# Minibinder design against a HicB family protein

Target, a HicB family protein from Alphaproteobacteria: MNVQIKLAEDRVAQLRGFAKQEGVSMNAAVGKLFRALYAHTDVTHNIPSVQVSALSDGLAIRFPNSPITGFSFDSAAKIAQTIREYLTGKHAGEKLVHLTDPNSHTGSFAIWRKGNAIKVAIPANAPEKNFTTDLAEDFAEILEAGVAKVEA

Starting design, a 67-residue minibinder: MSFSEELKELLKKIFESGPSRYRITLFAKENSEALKEAVEILEEVKKEQEKKGIKIIVSIDFDKDSQ

Modelled complex:
Amino acid sequence: MNVQIKLAEDRVAQLRGFAKQEGVSMNAAVGKLFRALYAHTDVTHNIPSVQVSALSDGLAIRFPNSPITGFSFDSAAKIAQTIREYLTGKHAGEKLVHLTDPNSHTGSFAIWRKGNAIKVAIPANAPEKNFTTDLAEDFAEILEAGVAKVEA
Amino acid sequence: MSFSEELKELLKKIFESGPSRYRITLFAKENSEALKEAVEILEEVKKEQEKKGIKIIVSIDFDKDSQ
């Protein structure tokens, strides 16, 4: 769901100039600003509609209107890697579905791309959440960070 | 409700949205009886969906935490 915000003309000009310098849309430029903020401050990197929580043996993920789903660290890393593969243009015209057998301790997921939307279902049979490409990259980075904290 | 019925219902939801081509990976720890049953169900569903023009590739990815 897209919303409109009002900004002062100089703020719009700043954002447009930055977007031009980086060769990206203004929406993607906003994403870059948040990424820089997360890299240089104590502000928590999050996507408000997406819950990611640490477990002793993995990550728990919840999308709106979907159940909370636990993933092993390997599976969470695989979600992030799969998103990045779609962002580079791989898997065109294909929906990837990762299912688990009943004895597995990790959840299922499905990912595909339609145009500039990355669609992710967690678990695989739940309604998909649509991400813009910049927010999909942010989601992948959040998952990678959660996995990396265990290694430290 | 049986495991077979649960898997078939899950697959039905997955095919409700998406393109005409799917890659379904079964993530498993070992080659269990449950995994064998899941593969049989997936192959049955694959034949059924291919009659409708949907292409499905099924694969198995084993978790090899061994060092």
């Amino acid at each position: 769901m897209n919303v409109q915000i009002k900004l002062a003309e100089d703020r719009v000009a700043q954002l447009r100039g930055f977007a031009k310098q980086e060769g990206v849309s203004m929406n993607a430029a906003v994403g870059k600003l948040f990424r820089a903020l997360y890299a240089h401050t104590d502000v928590t990197h999050n996507i408000p509609s997406v819950q990611v929580s640490a477990l002793s043996d993995g990550l728990a993920i919840r999308f709106p209107n979907s159940p909370i789903t636990g993933f092993s660290f390997d599976s969470a890393a695989k979600i992030a890697q799969t998103i990045r593969e779609y962002l580079t243009g791989k898997h065109a015209g294909e929906k990837l579905v990762h299912l688990t057998d009943p004895n597995s301790h990790t959840g299922s997921f499905a990912i595909w791309r339609k145009g500039n939307a990355i669609k992710v279902a967690i678990p695989a049979n739940a309604p998909e959440k649509n991400f813009t490409t910049d927010l999909a990259e942010d989601f992948a980075e959040i998952l990678e960070a959660g996995v990396a904290k265990v290694e430290a | 409700m049986s495991f077979s019925e649960e898997l078939k219902e899950l697959l039905k939801k997955i095919f409700e949205s998406g393109p005409s081509r799917y890659r379904i990976t079964l993530f498993a720890k070992e080659n269990s009886e449950a995994l064998k049953e899941a593969v049989e169900i997936l192959e049955e569903v694959k034949k059924e969906q291919e009659k409708k023009g949907i292409k499905i590739i099924v694969s198995i990815d084993f978790d090899k935490d061994s060092q």

The site centered on a target strand running from Lys95 to Thr100. In the starting design, the binder's first strand lay alongside it, with Arg21, Arg23, Thr25 and Phe27 making backbone hydrogen bonds to the target's Lys95, Val97 and Leu99. The binder's first helix rested against target residues Val97, Leu99, Pro102, Ala124 and Asn125, while the loop after that helix reached Gly93, Glu94, Lys95, Trp112 and Glu128.

All structures and effects on binding described here were inferred by computation, and none was observed in an experiment. Each variant carried one mutation in the binder and was compared with the template, meaning the best design up to that point.

## The paired strand and its surroundings

Asp61Glu was predicted to leave the stability of the complex essentially unchanged. Asp61, on the binder's second strand, only grazed the target's Lys78. Glutamate kept the negative charge and added reach, yet it formed no lasting contact with the target. The starting design remained the template.

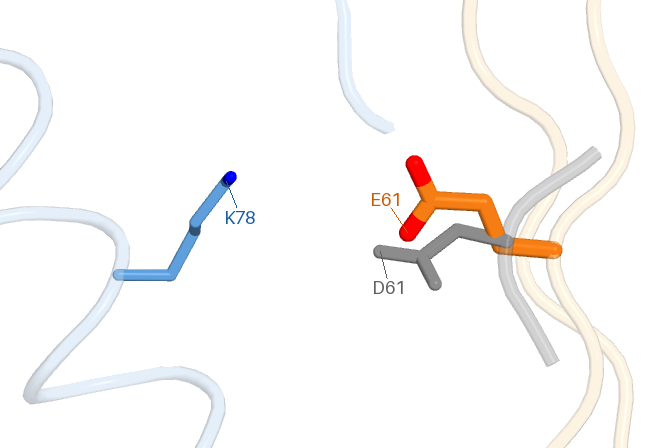
Asp61Glu near the target's Lys78, with the old side chain in gray, the new one in orange and target residues in blue. Each close-up shows one of several predicted models, with close polar atoms joined by dashes; some don't hold up in repeat predictions, and the text doesn't count them.

Ile24Leu was expected to reduce affinity and was set aside. From the paired strand, isoleucine lay against both Val97 and Leu99 of the target, whereas leucine reached only Val97. The binder's Leu42 moved into contact with Leu99, but its Ser17 lost a hydrogen bond to the target's Glu128. The two side chains are equal in size and similarly hydrophobic, so shape probably mattered. Isoleucine branches at the β-carbon, a feature that also suits strands.

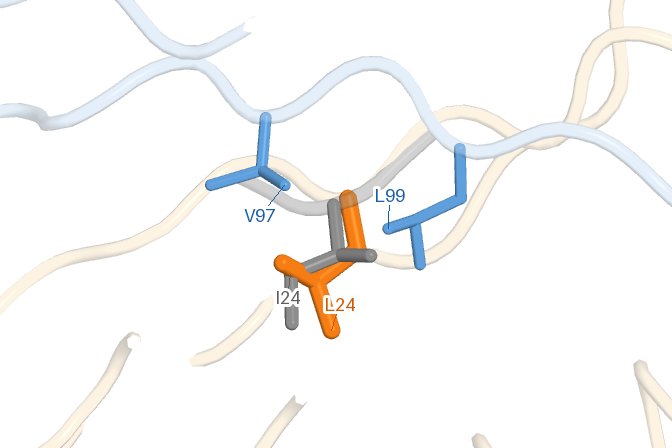
Ile24Leu with the target's Val97 and Leu99.

Ser32Asn made no appreciable difference to predicted affinity, and serine stayed. Neither residue, in the loop after the binder's first strand, held a steady contact with the target. Exchanging one small polar side chain for another apparently mattered little there.

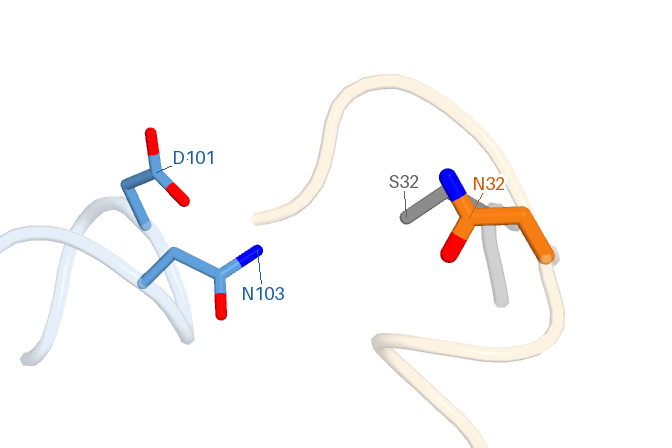
Ser32Asn with the target's Asp101 and Asn103.

Ile24Trp was predicted to destabilize the complex severely. Where isoleucine had fitted against the target's Val97 and Leu99, the tryptophan variant could not be placed on the target with confidence, leaving no new contacts to interpret. The indole ring may have been too bulky for a space suited to a compact, branched side chain. The mutation was dropped.

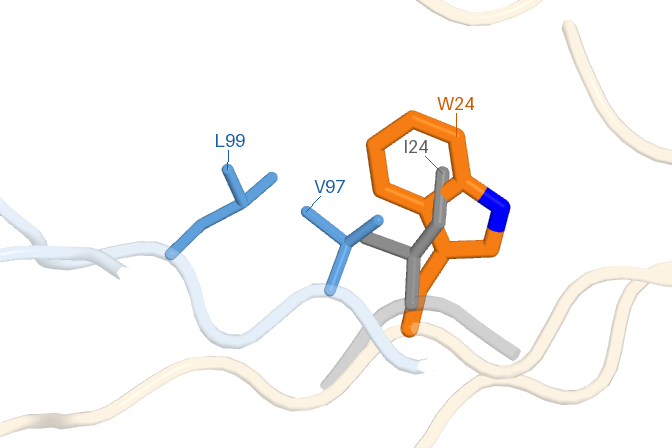
Ile24Trp with the target's Val97 and Leu99.

With Arg23Tyr, affinity was expected to fall sharply, so arginine was retained. This strand residue lay against the target's Glu94 and Leu96, formed a salt bridge with Glu94, and made backbone hydrogen bonds to Lys95 and Val97. The tyrosine variant gave no reliable binding arrangement. Tyrosine can pair in a strand just as well, which suggests that the loss lay in arginine's positive charge or its long, flexible shape.

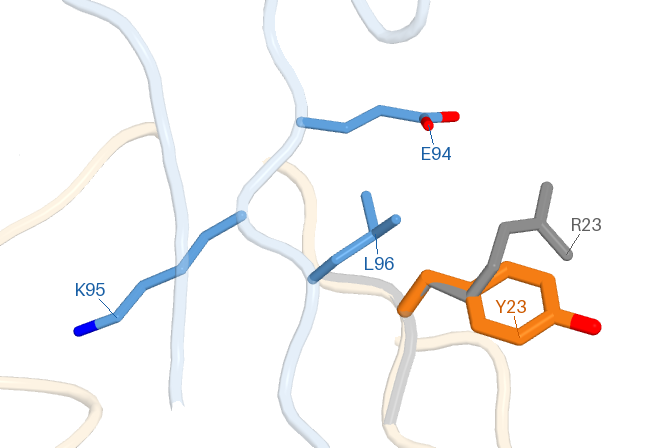
Arg23Tyr with the target's Glu94, Lys95 and Leu96.

Ile24His was likewise predicted to be strongly destabilizing and was not kept. Its position on the target could not be modelled with confidence. A flat, polar ring was probably a poor substitute for isoleucine against the target's hydrophobic Val97 and Leu99. Together, the leucine, tryptophan and histidine variants suggested that position 24 needed the right shape as well as nonpolar character.

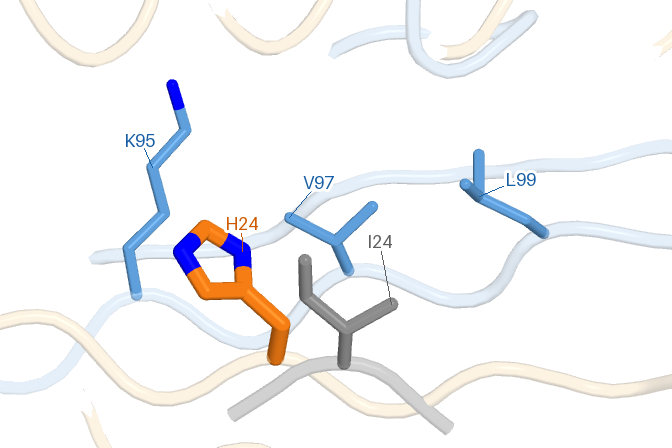
Ile24His with the target's Lys95, Val97 and Leu99.

Phe27Leu was expected to enhance affinity, and this variant became the template. Near the end of the paired strand, phenylalanine had contributed only backbone hydrogen bonding with the target's Leu99. Leucine preserved that link, added backbone pairing with Asp101 and settled against Thr100. The smaller, more flexible side chain may have let the two strands draw together over a longer stretch. A side-chain change can thus alter which hydrogen bonds the main chain makes.

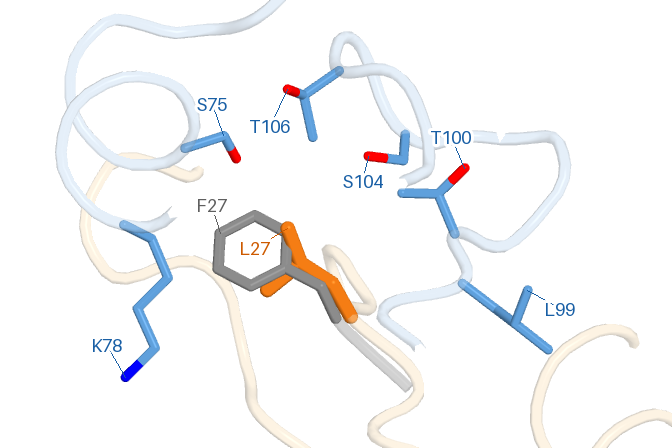
Phe27Leu with nearby target residues, including Leu99, Thr100, Ser104 and Thr106.

## The helices and the ends of the strand

Leu42Ala brought a large predicted loss of affinity and was discarded. Leu42, in the binder's second helix, only brushed the target's Leu99, and alanine made no steady contact. The wider change was at the binder's Ile14, which lost its backbone hydrogen bond to the target's Lys95 and its packing against Ala124 and Asn125. Leu42 probably belonged to the hydrophobic core that held the first helix in place, which would explain its importance despite so little direct contact.

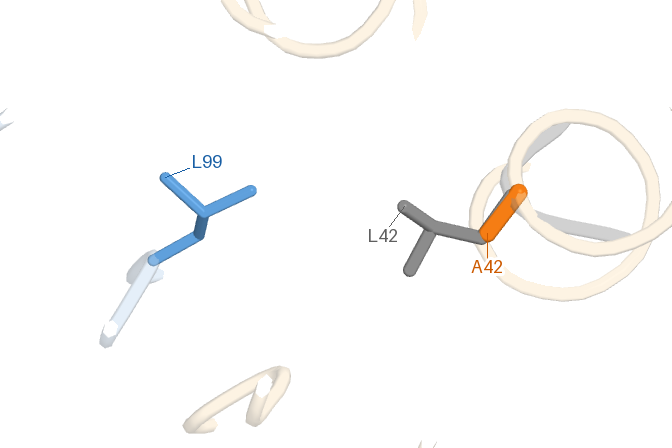
Leu42Ala with the target's Leu99.

For Glu30Ala, the predicted stability of the complex was about that of the template, which was kept. Glu30 sat in the loop after the paired strand with no persistent target contact, and alanine only skimmed the target's Asp101. Removing a negative charge near an aspartate might seem helpful, but the glutamate was apparently too far away to matter.

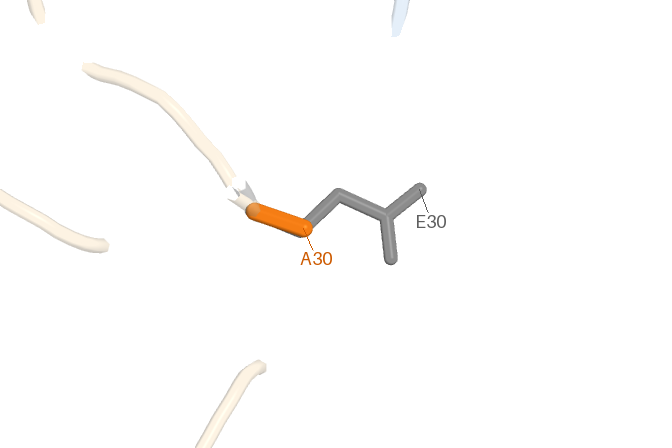
Glu30Ala, with no target residue close enough to be drawn.

Arg21Gly was predicted to destabilize the complex greatly, and it was not carried forward. At the start of the paired strand, Arg21 hydrogen-bonded to the backbone of the target's Ala92, lay along Glu94 in a salt bridge, and paired its own backbone with Lys95. No dependable bound structure emerged with glycine. The mutation removed the whole side chain and also made the main chain more flexible, and either change could have undone this end of the pairing.

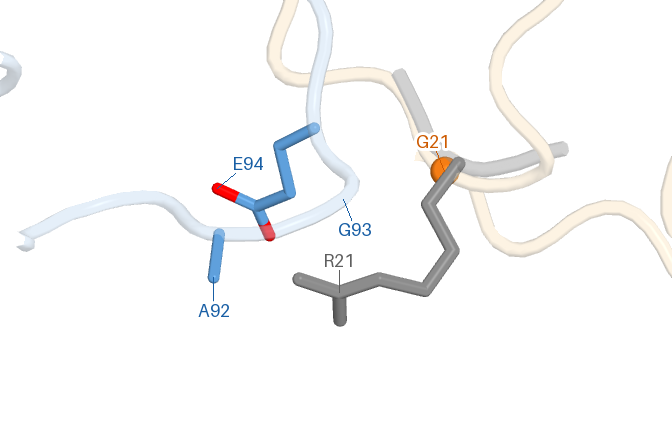
Arg21Gly with the target's Ala92, Gly93 and Glu94.

Leu11Ile was expected to lower affinity, so leucine stayed. This residue of the first helix had only a glancing contact with the target's Leu99, which isoleucine did not maintain. Elsewhere, the binder's Phe3 gained packing against the target's Asp101, but Ile14 came away from Asn125 and Leu26 from Thr100. The β-branching that suits a strand is less comfortable in a helix, and it may have shifted this one slightly.

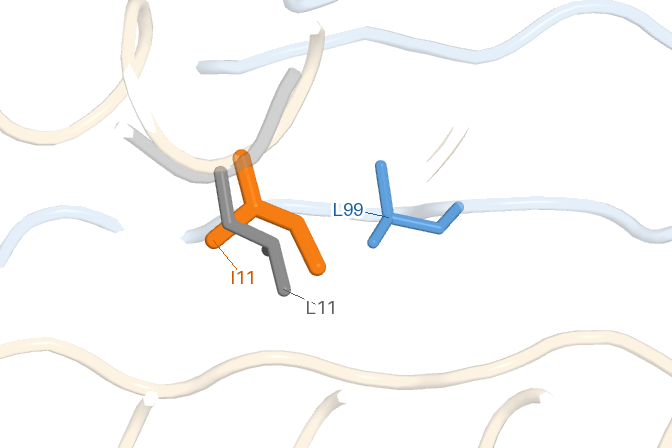
Leu11Ile with the target's Leu99.

A steep drop in affinity was predicted for Pro19Tyr, and the template was unchanged. In the loop leading into the paired strand, proline nestled against the target's Gly93, Glu94, Lys95 and Trp112. Tyrosine kept all of these contacts and added a hydrogen bond to the backbone of Arg113. However, the binder's Ile14 lost contact with the target's Ala124 and Asn125, and Ile24 lost Val97. The larger ring, or the loss of proline's rigidity, may have displaced the binder enough to outweigh the local gain.

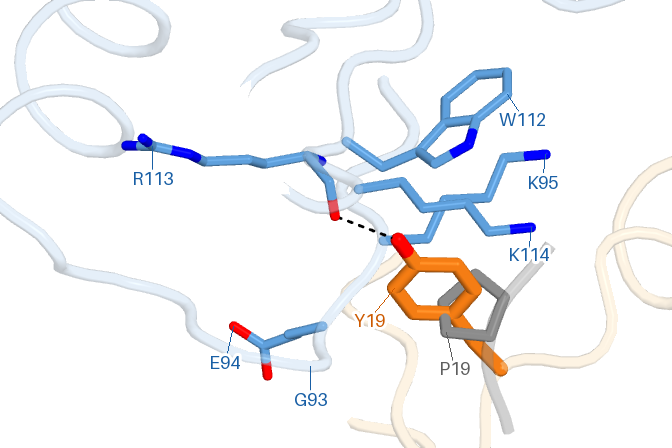
Pro19Tyr with nearby target residues, including Gly93, Glu94, Lys95, Trp112 and Arg113.

Leu10Ala was predicted to stabilize the complex and was adopted, giving a template that carried both it and Phe27Leu. In the template it was made from, Leu10 of the first helix rested against the target's Asn125, and alanine did the same. The new contact lay some way off, a backbone hydrogen bond from the binder's Leu27 to the target's Ser104. The local contacts did not explain the gain, although a small residue that favors helices may have let the binder seat more closely.

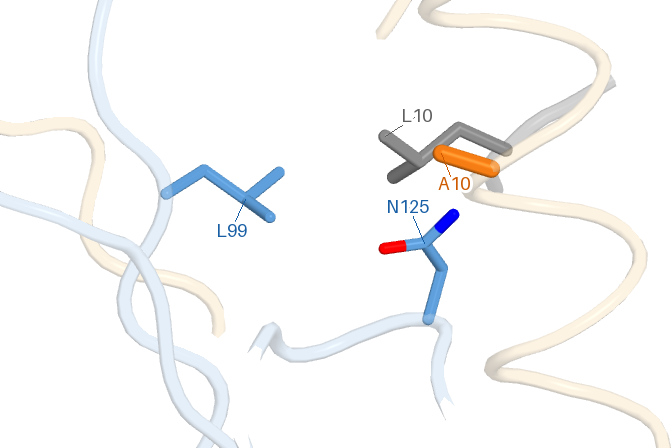
Leu10Ala with the target's Leu99 and Asn125.

## The flanking loop and the rim

Ser17Asn was expected to have little effect on affinity and was not adopted. Serine, in the loop after the first helix, made a backbone hydrogen bond to the target's Lys95 and another hydrogen bond to Glu128. Asparagine made neither and only grazed Trp112, while the binder's Pro19 slipped away from the target's Gly93 and Glu94. These contacts may have been worth little because they lay at the edge of the site, where water can replace polar partners.

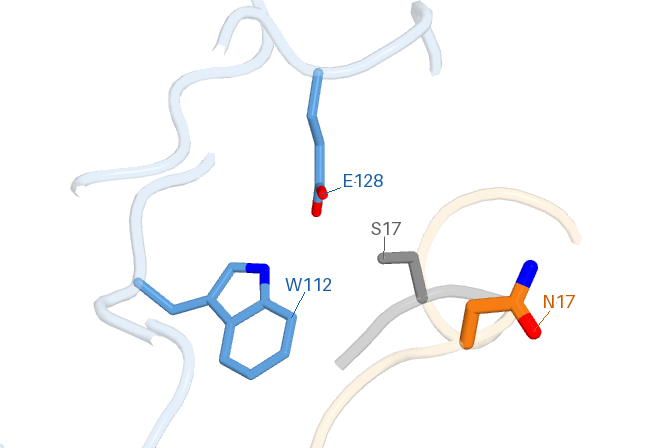
Ser17Asn with the target's Trp112 and Glu128.

Ser4Ala was predicted to neither stabilize nor destabilize the complex appreciably. Position 4, near the start of the binder's first helix, had no steady target contact with either residue. Alanine's preference for helices brought no evident benefit, and serine remained.

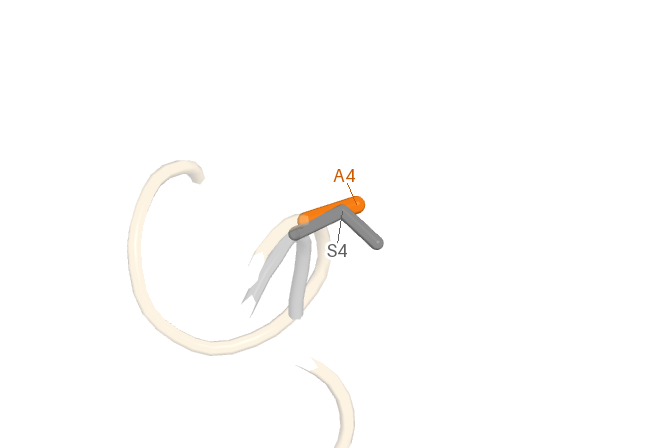
Ser4Ala, with no target residue close enough to be drawn.

Ser17Gly also left expected affinity about where it was, and the template stood. Like asparagine, glycine gave up the hydrogen bonds to the target's Lys95 and Glu128 and made only slight contact with Trp112. The binder's Pro19 again lost its hold on the target's Gly93 and Glu94. Since both a larger side chain and none at all were tolerated, serine's hydrogen bonds appeared to be dispensable.

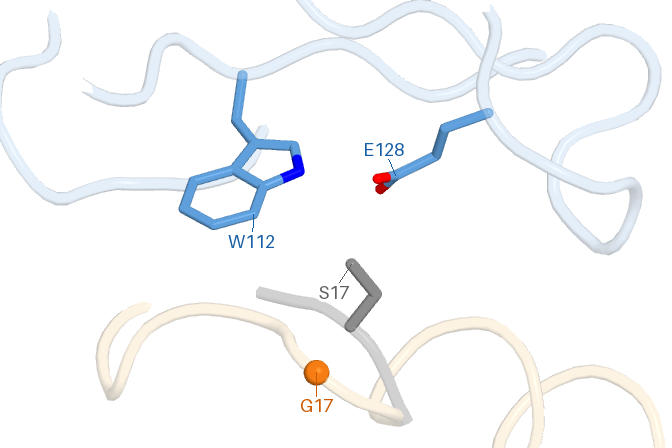
Ser17Gly with the target's Trp112 and Glu128.

Ala28Lys was expected to reduce affinity and was passed over. At the end of the paired strand, alanine lightly touched the target's Asp101 and Ser104. Lysine kept only the faint contact with Asp101 and formed no salt bridge despite its opposite charge. The binder's neighboring Leu27 also lost its backbone hydrogen bond to Ser104, suggesting that the long side chain kept the strand from approaching this target loop closely.

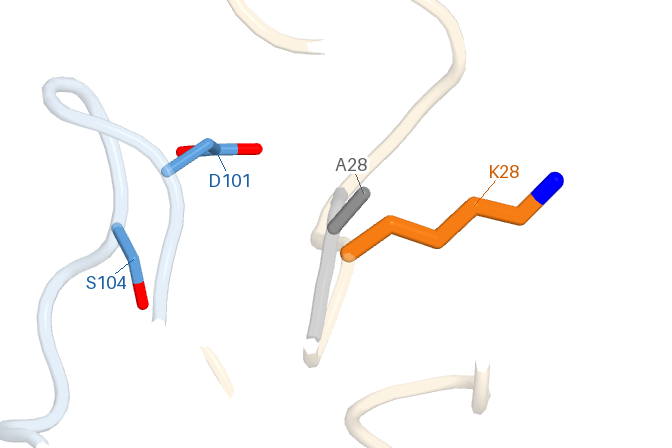
Ala28Lys with the target's Asp101 and Ser104.

## The resulting complex

The best design combined Phe27Leu and Leu10Ala. Its interface was modelled with confidence, and it was predicted to form a far more stable complex than the starting design.

Final design: MSFSEELKEALKKIFESGPSRYRITLLAKENSEALKEAVEILEEVKKEQEKKGIKIIVSIDFDKDSQ

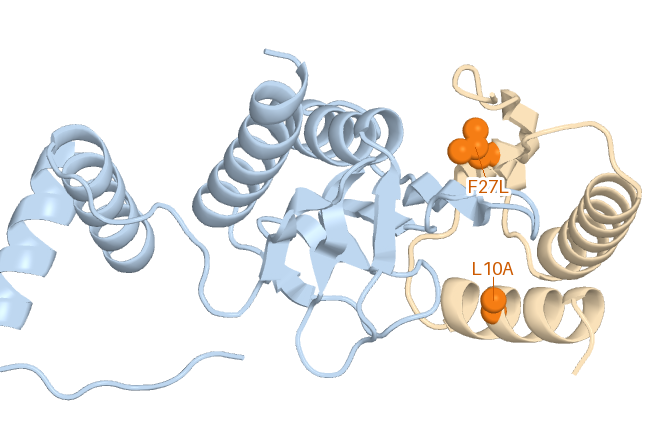
The whole final complex, with the target in pale blue, the binder in pale orange and the side chains that differ from the start as orange spheres.

## What the target wants from a binder

The predictions favored a binder strand, residues 21 to 27, paired with the target's backbone from Lys95 through Asp101 and reaching Ser104. They favored arginine at binder positions 21 and 23, beside the target's Glu94, although only Arg23 kept its salt bridge in the final model. Position 24 did best with isoleucine, compact and β-branched, against the target's Val97 and Leu99. At the far end of the strand, leucine was preferred to phenylalanine at 27, and alanine to lysine at 28.

Around the strand, the predictions favored proline at binder position 19 against the target's Trp112, a small alanine at 10, and leucines at 11 and 42. Those leucines probably helped position the binder's Ile14, whose packing against the target's Asn125 was lost in several variants with lower predicted affinity. Binder positions 4, 17, 30, 32 and 61 tolerated the mutations tried, without gain.

The changes to avoid, by these predictions, were rings or leucine at 24, loss of either strand arginine, bulky replacements at 19 or 28, β-branching at 11 and truncation of Leu42. An added local hydrogen bond or a nearby opposite charge was not enough when contacts elsewhere in the interface gave way.